Side-chain substitutions in a minibinder against a MiaE-like tRNA hydroxylase

The binder covers a largely helical surface of the tRNA-(ms[2]io[6]A)-hydroxylase MiaE-like protein from Actinomycetota, where aromatic and aliphatic side chains lie among charged ones. It is a 90-residue minibinder that lays two helices across this surface. All structures and changes in binding described here are computed, not measured.

Target sequence: MEAMRPFVTPLTAFHDHTAPSDWLEGLVKAYVGDGLANDFYREIASFVDAETRALVLEVFADSGQAEFVVDRVRAAIEEDPKLGGRLALWGRRLVGEALSQAQRIAADRDSLAALLAGSVDRPGLDLAAIGRMLTRLTEAHTARMTALGLQA

Starting binder sequence: MKKKEEKKLEKKIEERLEVLEIWRLWMKKDIKLFELLKKRKKKKSGDDSEIIKLLIEMVELFIDEMADILKKLVEQVKKEMRRLKRLRRR

A model of the two together, with the target as the first chain:
Amino acid sequence: MEAMRPFVTPLTAFHDHTAPSDWLEGLVKAYVGDGLANDFYREIASFVDAETRALVLEVFADSGQAEFVVDRVRAAIEEDPKLGGRLALWGRRLVGEALSQAQRIAADRDSLAALLAGSVDRPGLDLAAIGRMLTRLTEAHTARMTALGLQA
Amino acid sequence: MKKKEEKKLEKKIEERLEVLEIWRLWMKKDIKLFELLKKRKKKKSGDDSEIIKLLIEMVELFIDEMADILKKLVEQVKKEMRRLKRLRRR
Repeated sequence: MEAMRPFVTPLTAFHDHTAPSDWLEGLVKAYVGDGLANDFYREIASFVDAETRALVLEVFADSGQAEFVVDRVRAAIEEDPKLGGRLALWGRRLVGEALSQAQRIAADRDSLAALLAGSVDRPGLDLAAIGRMLTRLTEAHTARMTALGLQA
Repeated sequence: MKKKEEKKLEKKIEERLEVLEIWRLWMKKDIKLFELLKKRKKKKSGDDSEIIKLLIEMVELFIDEMADILKKLVEQVKKEMRRLKRLRRR
């Protein structure tokens, strides 16, 4: 799978560089990581046929479980406020590493570069569209951090 | 007998088991997505097939990461359960 190697390496580096030190960091990574992955899947799914895109979006239909995780994390911070600062730094590390690896993937001219450049059957993305995509990902991450009570 | 400490640990374990189940359900969702995408890829060719292949590999790697996190959470719960068992024998 040489064509997919550029994506494998950055995702592996993300996981290696964001190893949680305790169960709370693990829980935060699960919530934030699932959210970022779903946002990224959604962005890429916009480039496939409508039927496949609908299947992808249907799987992402939310339940009440994200709200439960948010409530659990907020309760832990209320019990021990020192956790708020530590978990905020953790969340910033998670998004920073994720954006760094996404940028490396975008700079590589394998599968994602081909997607961004477009084809006969679909238009590619210009720099403004790439910028808007990254802004959407960052805004969604900020919203998740705010939901956890981690506004730094 | 340290009944207060025992009850506090029991509640903590119950809360963590609940979180563990939510984590498992999220991973199950991604496994479902992985299987659906594999099935769709077989029906596609050209650029669509390559984009779906990209999605499949990304989902698979995320599933692997979630499995590692889940394993760590399970081990934490196991340690707490062993501590509870020791408290109950005193």

1. The binding call for glutamate 18 to histidine, in the binder's first helix, is no predicted change. Glu18 lies against target Phe68 and forms a salt bridge with target Arg72, whereas histidine keeps only the contact with Phe68. This ion pair therefore seems to add little, as is common where water competes for the charges. The starting design remains the best design so far.

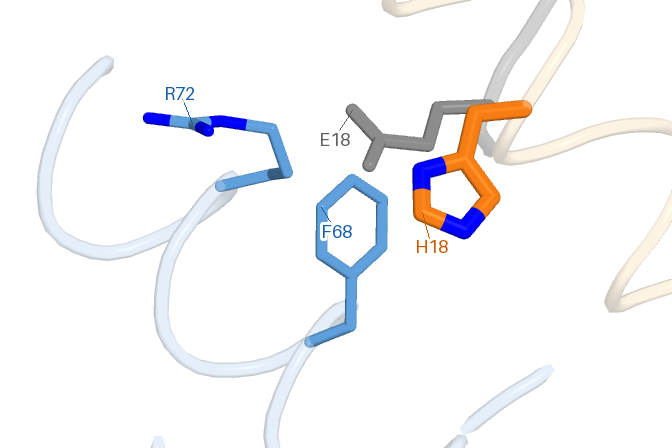
Glutamate 18 to histidine beside target Phe68 and Arg72, with the old side chain in gray, the new one in orange and target residues in blue. The close-ups each come from a single predicted structure, whose polar contacts are dashed; the text counts only contacts that most of the models share.

2. As long as aspartate 48 to glutamate is included, the binder is expected to track the best design so far closely. Asp48, near the start of the second helix, pairs with target Arg122 but also sits near the like charge of target Asp49. The longer glutamate loses the salt bridge and stays close to Asp49, which suggests that the bridge is dispensable. The substitution is not kept.

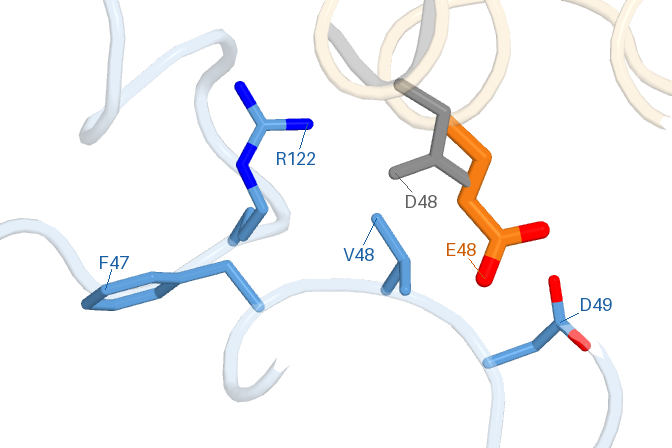
Aspartate 48 to glutamate, with target Phe47, Val48, Asp49 and Arg122.

3. With glutamate 65 to tryptophan, the modelled binder appears to bind the target just as tightly. Glu65, in the second helix, rests on target His15, and the indole extends this contact to target Leu11 and Phe14. Contacts also shift along the first helix, where Glu18 loses its bridge to target Arg72, so losses there may offset the added packing. Glu65 is retained.

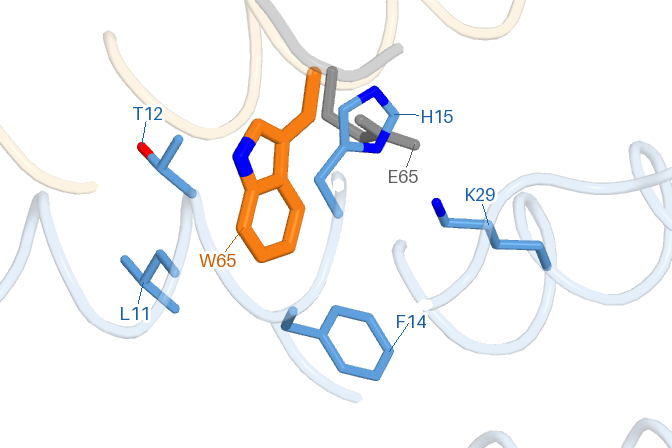
Glutamate 65 to tryptophan, with target Leu11, Phe14 and His15.

4. From what the model says, glutamate 15 to serine likely has no effect on binding. In the starting design this first-helix glutamate makes no lasting contact with the target, and serine only grazes target Arg72. There is probably little to gain or lose at so peripheral a position, and the starting design stands.

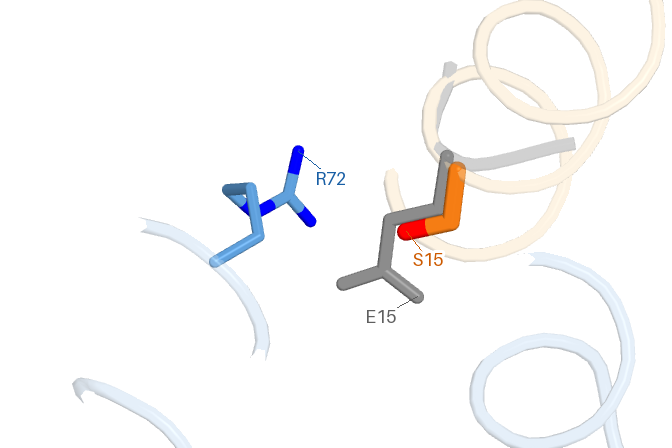
Glutamate 15 to serine near target Arg72, with the previous binder superimposed on the new pose.

5. With the best design so far as the baseline, valine 59 to arginine leaves predicted affinity about where it is. Binder Val59, in the second helix, touches target Tyr41. Arginine preserves that packing, hydrogen-bonds to target Asn38 and Tyr41, and forms a salt bridge with target Asp34. The cost of desolvating and ordering a long charged side chain may cancel these gains. Valine stays.

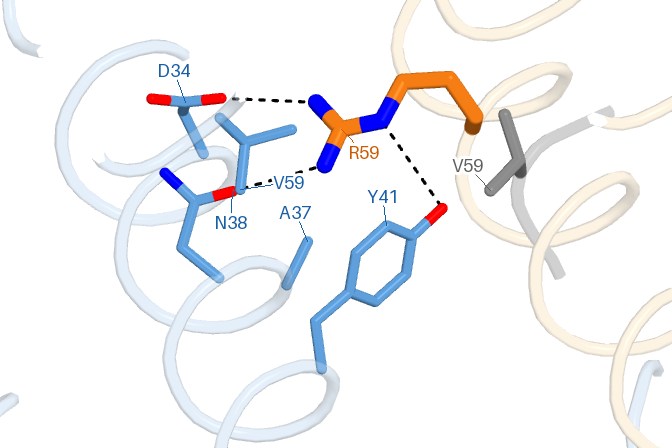
Valine 59 to arginine, with target Asp34, Asn38 and Tyr41.

6. The isoleucine 22 to alanine variant is predicted to bind the target far more avidly than the best design so far. Ile22, in the first helix, contacts target Gln65, Phe68 and Val69, while alanine reaches only Phe68. Some neighbouring contacts also disappear, but binder Leu20 now meets target Trp23, and the binder's own Trp23 gains target Leu27 and Tyr31. A plausible reading is that the branched isoleucine props the helix away from the surface, and a methyl group lets its larger neighbours settle in. This variant becomes the best design so far.

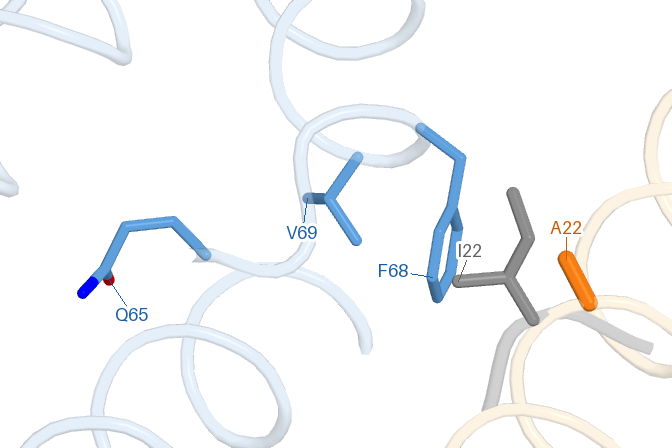
Isoleucine 22 to alanine, with target Gln65, Phe68 and Val69.

7. The binding call for leucine 73 to valine, made on the Ala22 design, is a predicted loss. Leu73, late in the second helix, sits against target Trp23 and Gly26. Valine makes no stable contact, and the binder shifts on the target, with Arg16 and Leu20 leaving target Trp23 as other first-helix contacts form. Leucine's extra reach probably helps to anchor this end of the interface. Leu73 is kept.

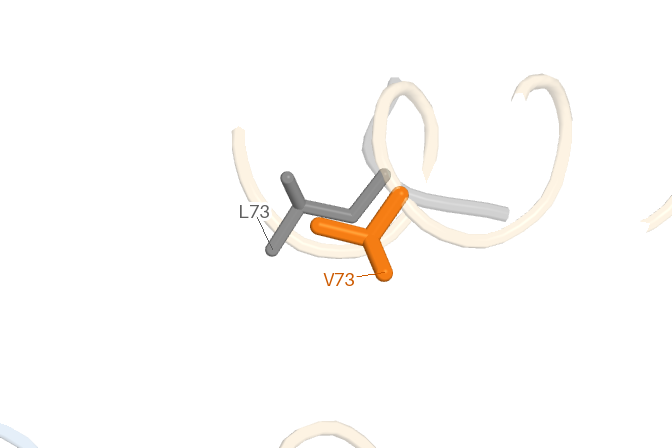
Leucine 73 to valine, with the previous binder superimposed on the new pose and no target residue near enough to be drawn.

8. As long as isoleucine 51 to phenylalanine is included, the binder is expected to underperform the best design so far. Ile51, early in the second helix, nestles against target Phe47, Val48 and Leu116. The ring keeps the first two partners and exchanges Leu116 for Leu115. Such similar contacts do not explain the loss, although a rigid, bulkier ring may fit this patch less well. The substitution is dropped.

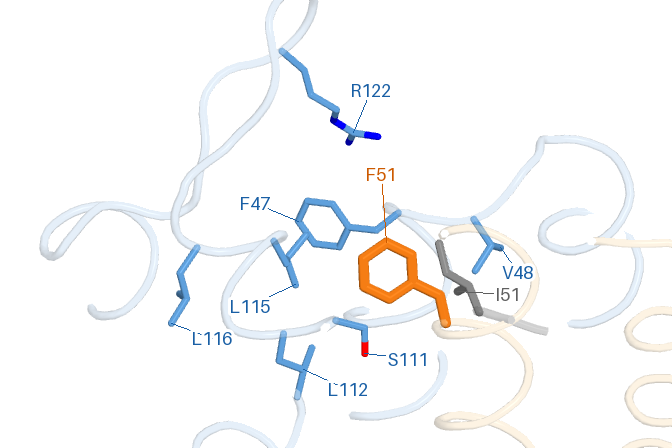
Isoleucine 51 to phenylalanine, with target Phe47, Val48, Leu115 and Leu116.

9. With tryptophan 23 to phenylalanine, the modelled binder appears to bind the target more tightly. Binder Trp23, in the first helix, spreads over target Leu27, Ala30, Tyr31, Asp34, Ala66, Phe68 and Val69. Phenylalanine touches only Leu27, Ala30 and Phe68, all nonpolar. Nearby, binder Val19 gains target Leu27 and Phe68, and Glu15 replaces Glu18 as the partner of target Arg72, although binder Trp26 loses a hydrogen bond to target Asp34. As at position 22, less bulk may let the helix seat better. Phe23 joins Ala22 in the best design so far.

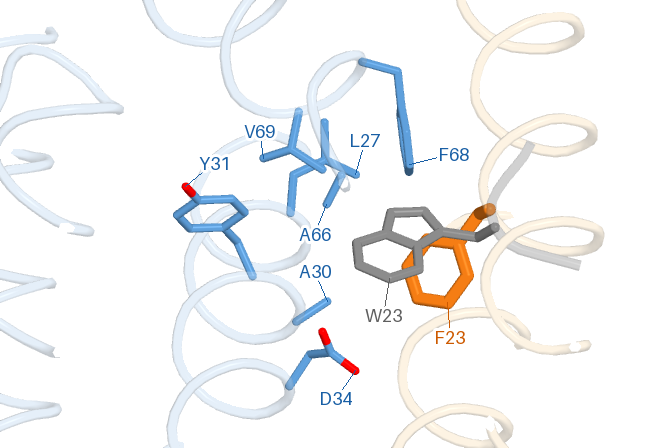
Tryptophan 23 to phenylalanine, with target Leu27, Ala30, Tyr31, Asp34 and Phe68.

10. From what the model says, aspartate 48 to valine likely leaves binding unchanged. The substitution removes a negative charge near target Asp49 and adds a nonpolar contact with target Val48. Both look favourable, but the position is perhaps too exposed to solvent for either to count. Asp48 is retained.

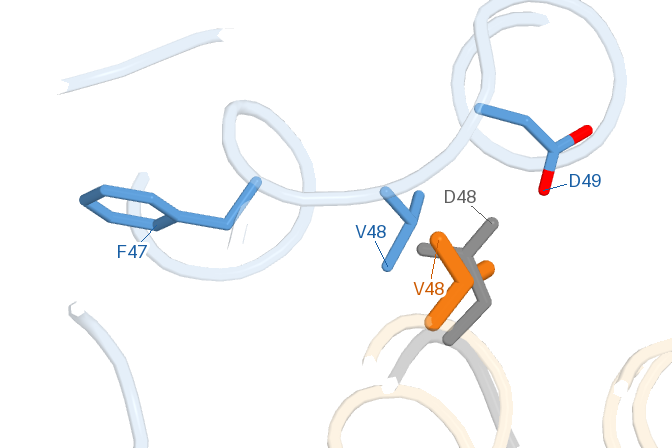
Aspartate 48 to valine, with target Phe47, Val48 and Asp49.

11. With the best design so far as the baseline, aspartate 30 to methionine sharply lowers predicted affinity. Asp30, in the first helix, lies close to target Asp34, and methionine trades this apparent repulsion for packing against target Phe60. The local contacts do not account for the result. Further along the helix, binder Val19 loses target Phe68, Leu20 loses target Trp23, and target Arg72 switches from Glu15 to Glu18, so the longer side chain may disturb how the helix lies. Asp30 stays.

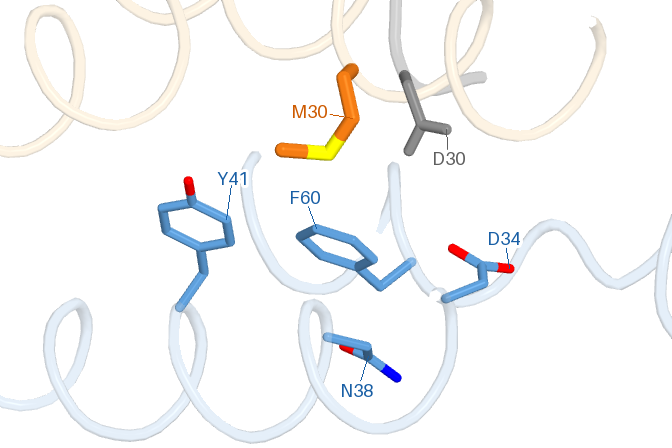
Aspartate 30 to methionine, with target Asp34, Asn38, Tyr41 and Phe60.

12. The leucine 55 to methionine variant is predicted to bind the target less avidly than the best design so far. Leu55, in the second helix, rests on target Tyr41 and Ile44. Methionine keeps Ile44 and reaches target Ala45 and Val56 but leaves Tyr41, while binder Phe23 and Trp26 both lose target Phe68. Branched leucine may fill this site more snugly than a flexible, linear chain. Leu55 is kept.

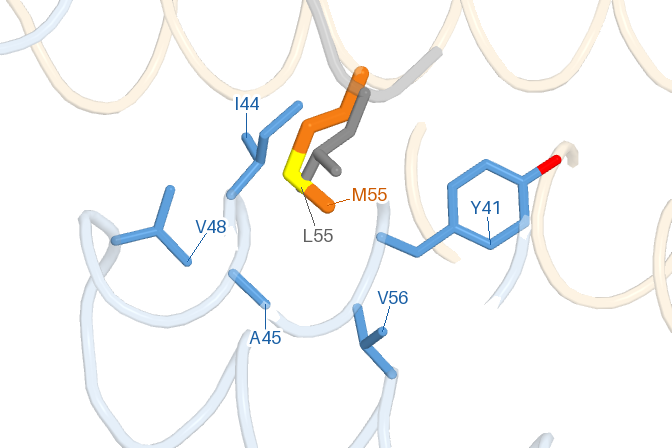
Leucine 55 to methionine, with target Tyr41, Ile44, Ala45 and Val56.

13. The binding call for valine 19 to aspartate is no predicted change. Val19, in the first helix, contacts target Trp23, Leu27, Phe68 and Arg72. Aspartate gives up the first two, stays against Phe68 and forms a salt bridge with Arg72. The ion pair plausibly makes up for the lost packing, and the substitution is not carried forward.

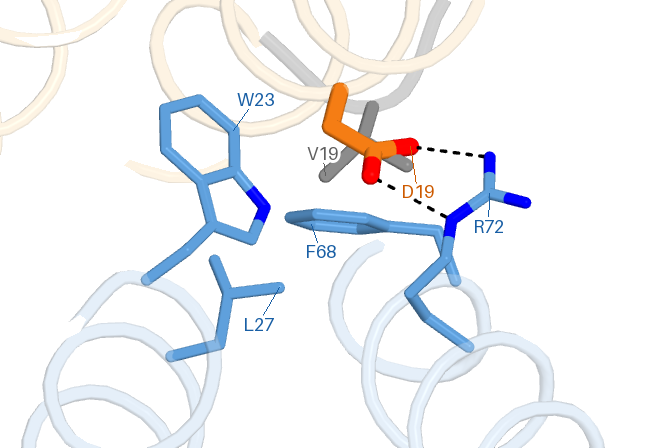
Valine 19 to aspartate, with target Trp23, Leu27, Phe68 and Arg72.

14. As long as aspartate 48 to lysine is included, the binder is expected to stay level with the best design so far. Reversing the charge removes the repulsion with target Asp49, but the lysine leans on target Val48 and forms no salt bridge. Acidic, nonpolar and basic residues thus fare alike, suggesting that this position contributes little. The design is unchanged.

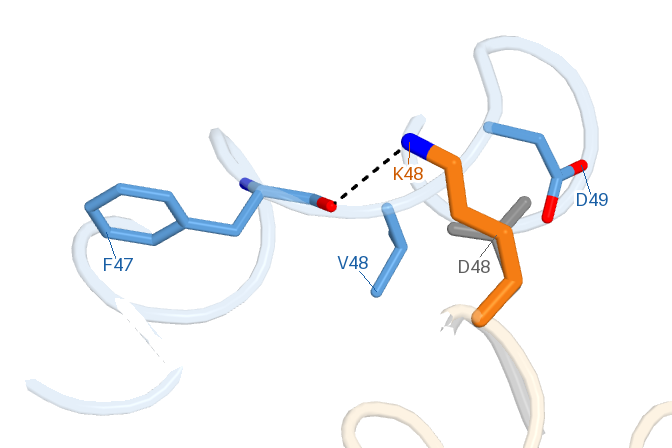
Aspartate 48 to lysine, with target Phe47, Val48 and Asp49.

15. With lysine 29 to asparagine, the modelled binder appears to bind the target less tightly. Binder Lys29, in the first helix, forms a salt bridge with target Asp34 and touches target Ser63. The shorter, neutral asparagine loses both and instead hydrogen-bonds to target Gln65. A positive charge may matter here because binder Asp30 also lies near Asp34, and lysine could temper the repulsion between them. Lys29 is retained.

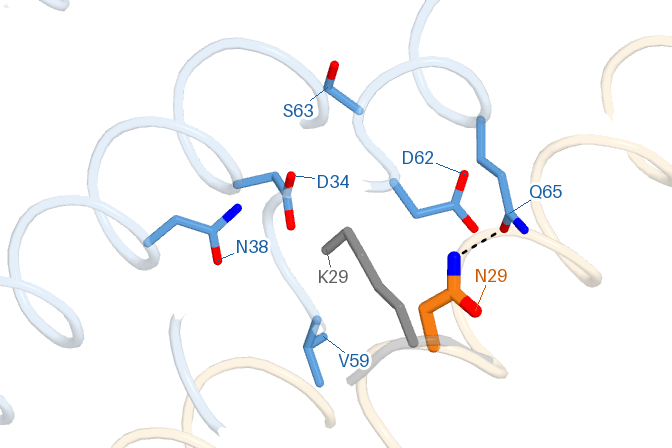
Lysine 29 to asparagine, with target Asp34, Ser63 and Gln65.

The best design overall carries isoleucine 22 to alanine and tryptophan 23 to phenylalanine. It is predicted to bind far better than the starting design, and its interface is modelled with confidence.

Final binder sequence: MKKKEEKKLEKKIEERLEVLEAFRLWMKKDIKLFELLKKRKKKKSGDDSEIIKLLIEMVELFIDEMADILKKLVEQVKKEMRRLKRLRRR

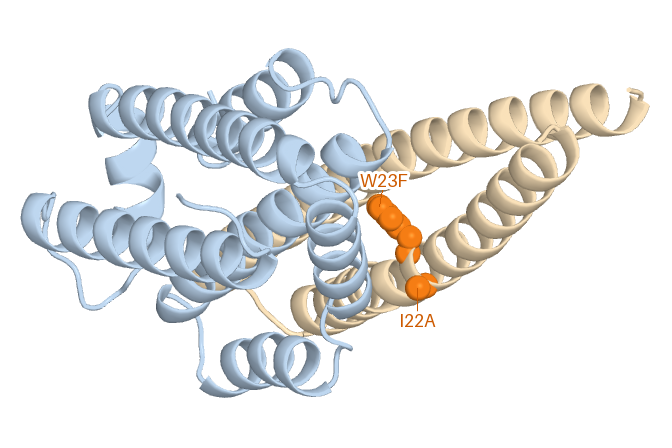
The final complex, with the target in pale blue, the binder in pale orange and the side chains that differ from the start as orange spheres.

On the binder's first helix, the predictions favor modest bulk facing target Leu27, Ala30 and Phe68: alanine at 22 and phenylalanine at 23, beside the broadly packed but untested Trp26. They also favor lysine at 29, paired with target Asp34, and strongly prefer aspartate to methionine at 30. On the second helix they favor branched aliphatic residues, with Ile51 against target Phe47 and Val48, Leu55 against target Tyr41 and Ile44, and Leu73 reaching target Trp23. Phenylalanine at 51, methionine at 55 and valine at 73 are best avoided. Binder positions 15, 18, 19, 48, 59 and 65 tolerate the substitutions tried without benefiting from them. Overall, the predictions favor side chains sized to let both helices sit well over those that merely add contacts.